Biochemist: What is the target, and where is the site?

Structural biologist: It is an OmpA family protein from Ornithobacterium rhinotracheale, possibly a single domain. The site spans one face of a helix and the neighboring strands and loops. Nothing here is assayed: structures and binding outcomes alike are computed.

Biochemist: The binder is a nanobody, and both chains are numbered sequentially.

Target: MKLGGYTDNAGSQEVNQPLSNERAQTAMKTMVSLGLKKDRVSAEGYGAAHFVCATNDTPACMAQNRRVDLRVVEK

Starting nanobody: QVQLQESGGGLVQAGGSLRLSCAASGITISNNFVAWYRQTPGKQRERIAIIITPRTIIYVDSVKGRFTISRDDAKNTMYLQMNSLIPEDTAVYYCNLLRLTADGLEEFWGRGTQVTVSS

Predicted structure:
């Protein structure tokens, strides 16, 4: 499975990319603590990308974009 | 105002079965991980089963093959089927809902239900 970290559209990618990566890495460590084997999960930050709420026009919309997604990789 | 409510606990003879249910309100379980814990007096609460994905379900060795965790997302309810019960299974059982957030894992807990297995 893959964990993807994301930000809203505030700030630059130079700030958002490391932040999103840290989110994904923290989520991965948590999943491993729950018993998921480390070689079965990967984590990557994408910064301000793949918005759930594309407009980023309200605090509630932006909050939806600040997230970690879980994807089940095909097996 | 997230609430988790366990039911199905009680007294059962060794070798018997129980099915625990945990109904969630104020949150949907479908986007979250579901787990069962148990605690005996004087010991730390132990996670005994967790569903991470439909194909990744983890049990502790002491219950593997006897207990089955499941979920019904349409009913917003998780379950624990407990077969071949032994006195060592006597504990308070808690359901647990785990939501993955940007800041980590957020946990929600039920009140617990007593399971007592007599010999």
């Amino acid at each position: 499975m893959k964990l993807g970290g994301y930000t809203d559209n505030a700030g630059s990618q130079e700030v958002n990319q490391p932040l999103s990566n840290e989110r994904a890495q923290t989520a991965m460590k948590t999943m491993v603590s729950l018993g998921l084997k480390k070689d079965r999960v990967s984590a990557e930050g994408y910064g301000a990308a793949h918005f759930v709420c594309a407009t980023n026009d309200t605090p509630a919309c932006m909050a939806q974009n600040r997230r970690v997604d879980l994807r089940v990789v095909e097996k | 105002q997230v609430q988790l409510q366990e039911s199905g606990g009680g007294l059962v003879q060794a070798g018997g079965s129980l099915r625990l249910s945990c109904a969630a309100s104020g949150i949907t379980i479908s986007n979250n991980f579901v787990a069962w814990y148990r605690q005996t007096p004087g010991k730390q609460r132990e996670r005994i089963a967790i569903i991470i994905t439909p194909r990744t379900i983890i049990y502790v060795d002491s219950v593997k093959g006897r207990f089955t965790i499941s979920r019904d997302d349409a009913k917003n309810t998780m379950y624990l089927q407990m077969n071949s019960l032994i006195p060592e299974d006597t504990a308070v059982y808690y359901c647990n809902l785990l939501r993955l957030t940007a800041d980590g894992l957020e946990e929600f807990w039920g009140r617990g239900t007593q399971v007592t297995v007599s010999s």

Does the mutation Phe33Gln, in CDR1, make it a poorer binder?

Structural biologist: Yes, it is predicted to be poorer. An aromatic ring becomes a polar amide, but neither design has a reliable pose, so contacts cannot say why.

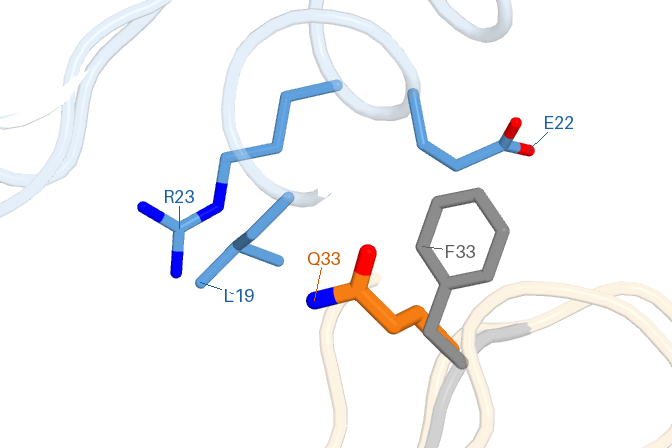
Phe33Gln near target Leu19, Glu22 and Arg23, with the old binder overlaid on the new pose (old side chain gray, new orange, target blue). Dashes in these pictures mark polar contacts in a single prediction; some don't hold up in repeat predictions, and the text doesn't count them.

Biochemist: Which way does Arg55Gly in CDR2, with Leu105Asp in CDR3, shift affinity?

Structural biologist: Downward, by prediction. The pair makes the binder more negative, but there is still no trustworthy pose to interpret.

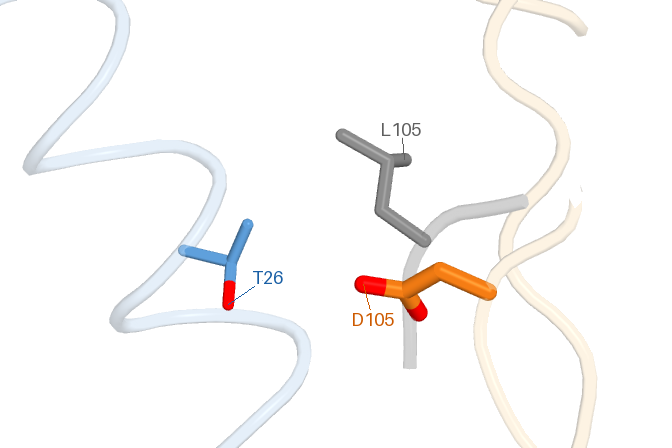
Leu105Asp near target Thr26, with the old binder overlaid on the new pose.

Biochemist: How would it fare with Ile50Val in CDR2?

Structural biologist: Likely on par. Removing one carbon leaves the pose unsettled, and the starting design remains the current lead.

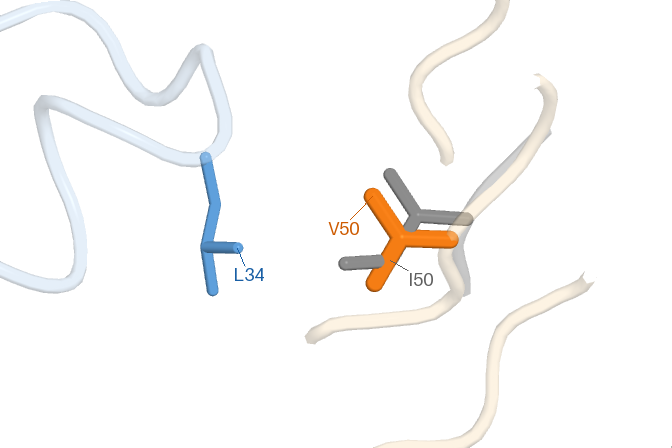
Ile50Val near target Leu34.

Biochemist: Do Ile50Leu and Ile52Met, both in CDR2, make the association less stable?

Structural biologist: No, it is modelled as more stable, and this becomes the current lead. A defined pose appears: Met52 rests against target Met31, Leu34 and Leu36, while Leu50 grazes Leu34. Flexible methionine plausibly suits that hydrophobic patch, though the two mutations share the credit.

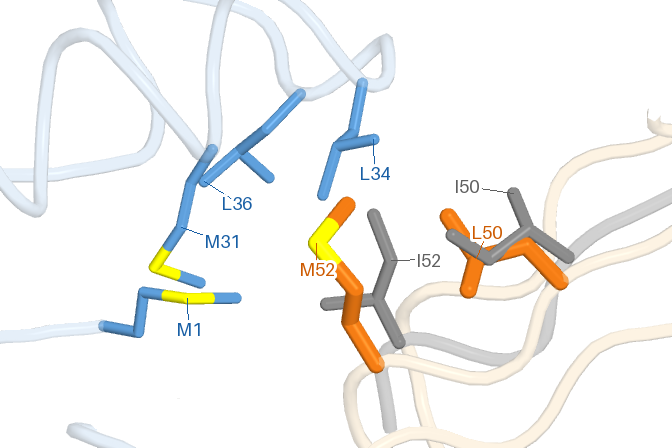
Ile50Leu and Ile52Met near target Met1, Met31, Leu34 and Leu36.

Biochemist: What is the effect of Ile58Trp in CDR2 with Leu100Thr and Leu105Asp in CDR3?

Structural biologist: Negative, and strongly so in the prediction. In the current lead, Ile58 lies against target Gly35, Leu100 against Ala27 and Val68, and Leu105 against Thr30 and Leu34. The variant has no dependable pose, perhaps because polar groups replace two nonpolar contacts.

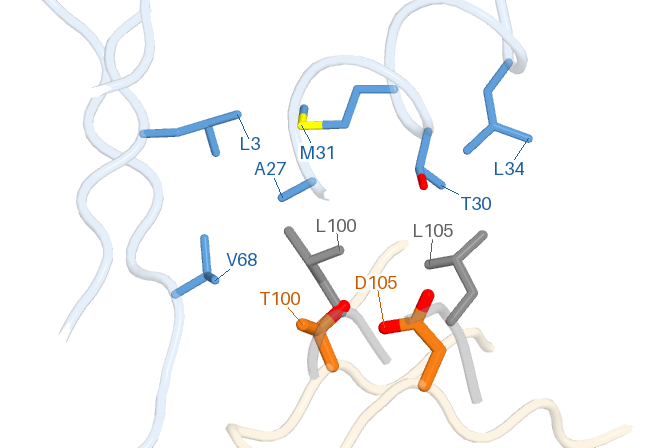
Leu100Thr and Leu105Asp overlaid on the earlier pose, near target Ala27, Thr30, Leu34 and Val68.

Biochemist: Should Leu105Tyr go into affinity maturation?

Structural biologist: Yes, it greatly boosts predicted binding and joins the current lead. Tyr105 keeps target Thr30 and gives up Leu34, but binder Phe33 now reaches Leu34, and Leu100 gains Thr30. The ring may help its neighbors settle onto the helix.

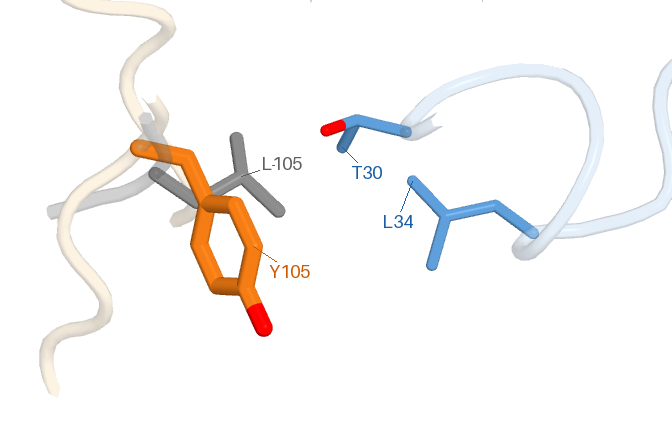
Leu105Tyr near target Thr30 and Leu34.

Biochemist: Is the variant with Leu100Ala and Thr101Asn a poorer binder?

Structural biologist: Yes, far poorer in the model. Leu100 covers target Ala27 and Thr30, whereas Thr101 only brushes Val68. With both replaced, the pose becomes uncertain. I suspect the loss of leucine's bulk, but this step does not isolate it.

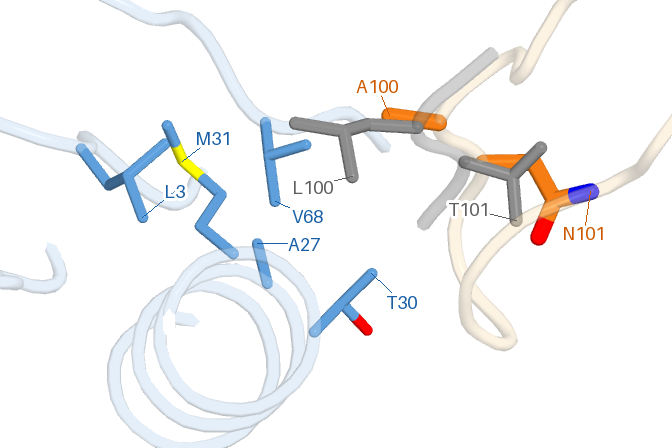
Leu100Ala and Thr101Asn overlaid on the earlier pose, near target Ala27, Thr30 and Val68.

Biochemist: Predict the direction for Arg55Ser with Thr56Ile, in CDR2.

Structural biologist: Affinity likely drops. Arg55's salt bridge to target Glu74 goes, and serine merely skims Arg40. Ile56 keeps threonine's contact with target Met1 and adds Leu36. Either mutation could be responsible.

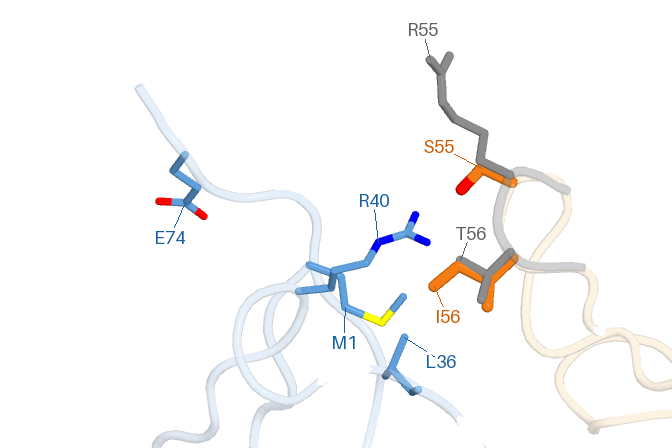
Arg55Ser and Thr56Ile near target Met1, Leu36, Arg40 and Glu74.

Biochemist: Were the binder to revert with Met52Ile, how would it fare?

Structural biologist: Likely far worse than the current lead. Position 52 trades target Met31 and Leu34 for Met1, keeping Leu36, and binder Phe33 loses Leu34 too. In this background, the branched side chain seems to fit the patch less well.

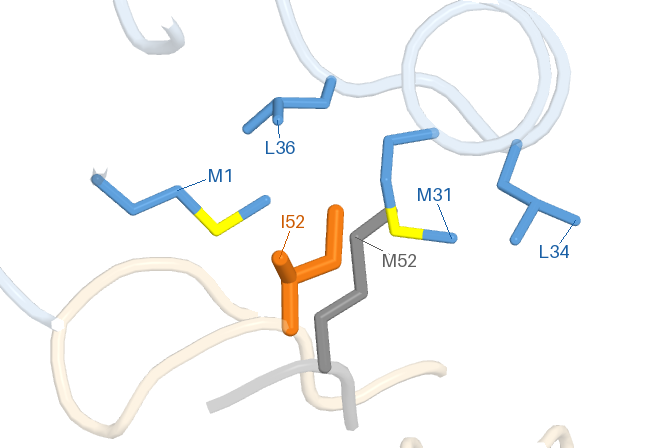
Met52Ile near target Met1, Met31, Leu34 and Leu36.

Biochemist: Do Thr53Asp and Ile58Val in CDR2, with Ala102Gly in CDR3, destabilize the association?

Structural biologist: Yes, severely, by computation, and no clear pose remains. Thr53 sits against target Met1 and Val72, an awkward place for a charge. The other two mutations trim side chains touching target Gly35, Arg23 and Arg66. Any could contribute.

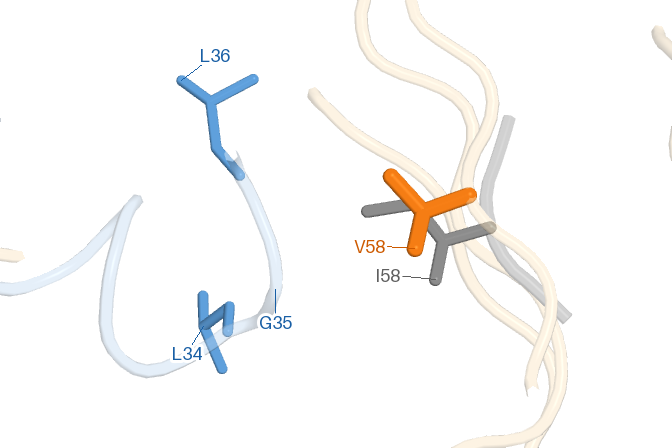
Ile58Val near target Leu34, Gly35 and Leu36.

Biochemist: A verdict on Met52Trp with Thr56Met?

Structural biologist: Negative, with a large predicted loss. Met52 nestles among target Met31, Leu34 and Leu36, and Thr56 meets Met1. Enlarging both leaves no convincing pose, which suggests crowding.

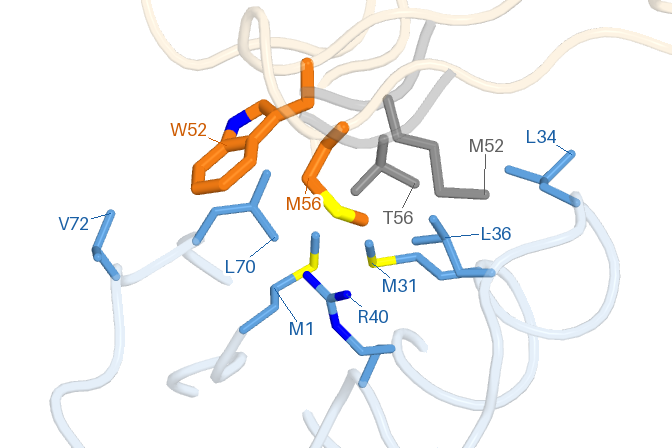
Met52Trp and Thr56Met near target Met1, Met31, Leu34 and Leu36.

Biochemist: Do Thr53Ile, Ala102Leu and Asp103Gly belong in the maturation round?

Structural biologist: No, they are expected to undermine binding badly, and the pose is lost. Thr53 already contacts target Met1 and Val72, and Ala102 contacts Arg23 and Arg66, so larger residues may not fit. Asp103 only grazes Thr26, but glycine could loosen CDR3.

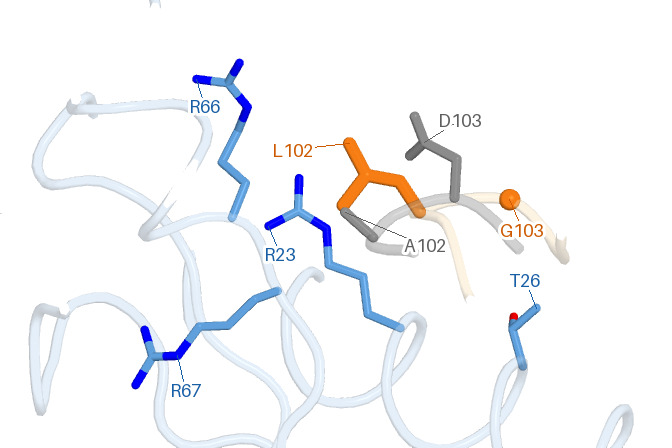
Ala102Leu and Asp103Gly near target Arg23, Thr26, Arg66 and Arg67.

Biochemist: Does Thr56Ile alone give a poorer binder?

Structural biologist: Yes, in the prediction. It again retains target Met1 and adds Leu36, so the contacts do not explain the loss. The earlier paired result therefore need not be Arg55Ser's fault.

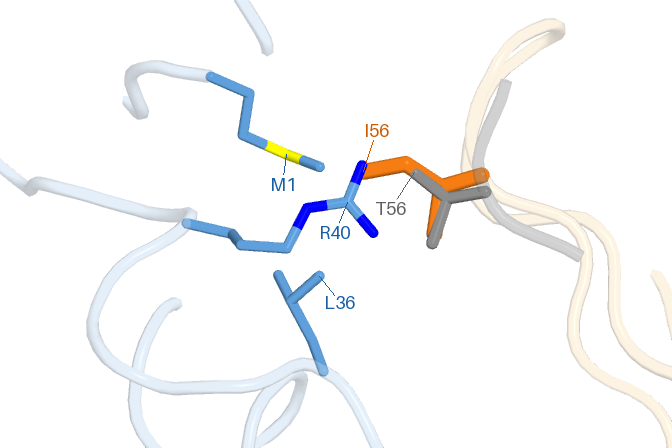
Thr56Ile near target Met1, Leu36 and Arg40.

Biochemist: Where does affinity go with Asn32Phe in CDR1 and Thr101Val in CDR3?

Structural biologist: Likely upward, and both enter the current lead. Position 32 has no consistent target contact either way, and 101 still just brushes Val68. Elsewhere, framework Arg47 gains a hydrogen bond to the backbone of target Ser33, Leu100 reaches Met31, and Asp103 forms a salt bridge with Arg23. The benefit may come indirectly, through loop shape.

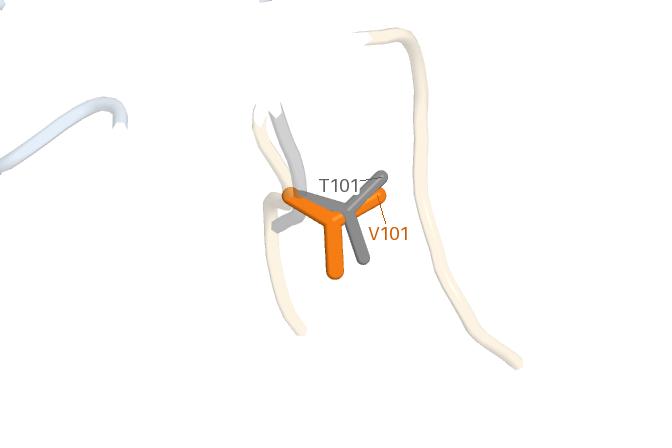
Thr101Val, with no target residue near enough to draw.

Biochemist: How would the binder fare with Leu50Ile, Met52Ile and Arg55Ser?

Structural biologist: Likely better, so this becomes the current lead. Ile50 keeps target Leu34. Ile52 holds Met31 and exchanges Leu34 and Leu36 for Met1, while Leu100 gains Val68. Ser55 makes no lasting contact, but Arg55 by now only grazes Val72 and Glu74. Since Met52Ile alone is costly in the earlier background, its effect apparently depends on the surrounding residues.

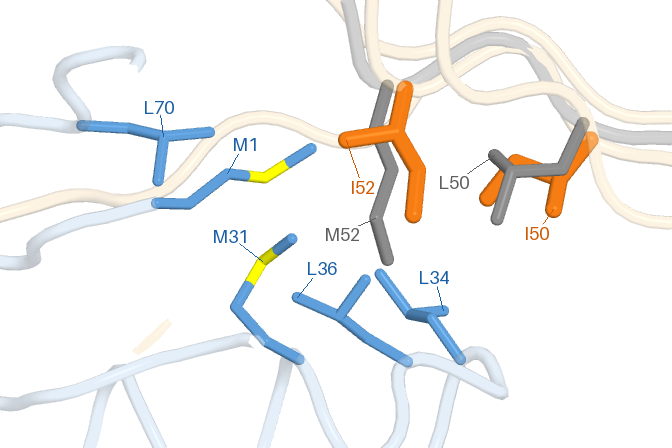
Leu50Ile and Met52Ile near target Met1, Met31, Leu34, Leu36 and Leu70.

Biochemist: Is the association less stable with Ile58His and Leu100Glu?

Structural biologist: Yes, much less in the model, with no reliable pose. Ile58 leans on target Gly35, and Leu100 sits among Ala27, Thr30, Met31 and Val68. Burying a carboxylate in that largely nonpolar spot is probably expensive, though histidine may also contribute.

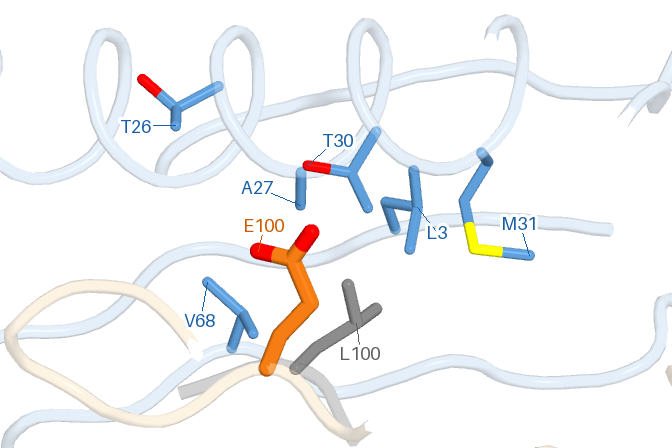
Leu100Glu overlaid on the earlier pose, near target Ala27, Thr30, Met31 and Val68.

Biochemist: Phe33Tyr with Ile52Val?

Structural biologist: Negative, by a wide predicted margin. Position 33 loses target Leu34 and Leu70, and 52 loses Met1, leaving each with only Met31. Binder Leu100 loses Val68, although Ile58 gains Leu36. An added hydroxyl and a shorter side chain seem to disturb the hydrophobic packing.

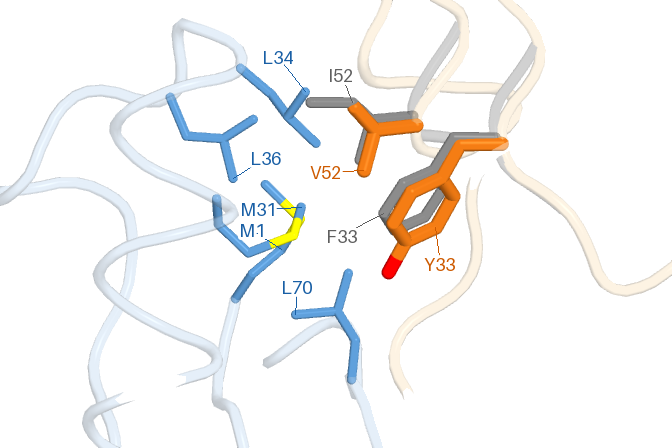
Phe33Tyr and Ile52Val near target Met1, Met31, Leu34, Leu36 and Leu70.

Biochemist: Which design is best overall?

Structural biologist: The one carrying Asn32Phe, Arg55Ser, Thr101Val and Leu105Tyr, with positions 50 and 52 back to isoleucine. It is predicted to bind far better than the start, with a confidently modelled interface.

Final nanobody: QVQLQESGGGLVQAGGSLRLSCAASGITISNFFVAWYRQTPGKQRERIAIIITPSTIIYVDSVKGRFTISRDDAKNTMYLQMNSLIPEDTAVYYCNLLRLVADGYEEFWGRGTQVTVSS

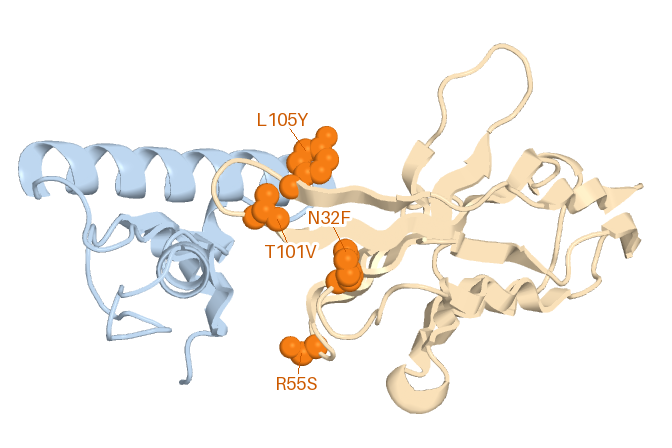
The final complex, target pale blue and binder pale orange, with side chains that differ from the start as orange spheres.

Biochemist: What does this target want from a binder?

Structural biologist: The predictions favor a closely fitted hydrophobic surface around target Met31 and Leu34. Binder Phe33 covers both and reaches Leu70, with aliphatic side chains at 50, 52 and 98 alongside. Leu100 spans target Ala27, Thr30, Met31 and Val68, and tyrosine at 105, against Thr30, is the clearest single gain.

Around that core, they favor threonine at 56 beside target Met1, isoleucine at 58 on Gly35, and a small alanine at 102 against Arg23 and Arg66. Polar anchors come from binder Arg47, bonding to the backbone of target Ser33 and Leu34, and Asp103, pairing with Arg23.

They disfavor polar groups at 33, a small or polar residue at 100, aspartate at 105, and extra bulk at 56 or tryptophan at 52, although most of that evidence comes from combined mutations. Position 52 is best judged together with its neighbors.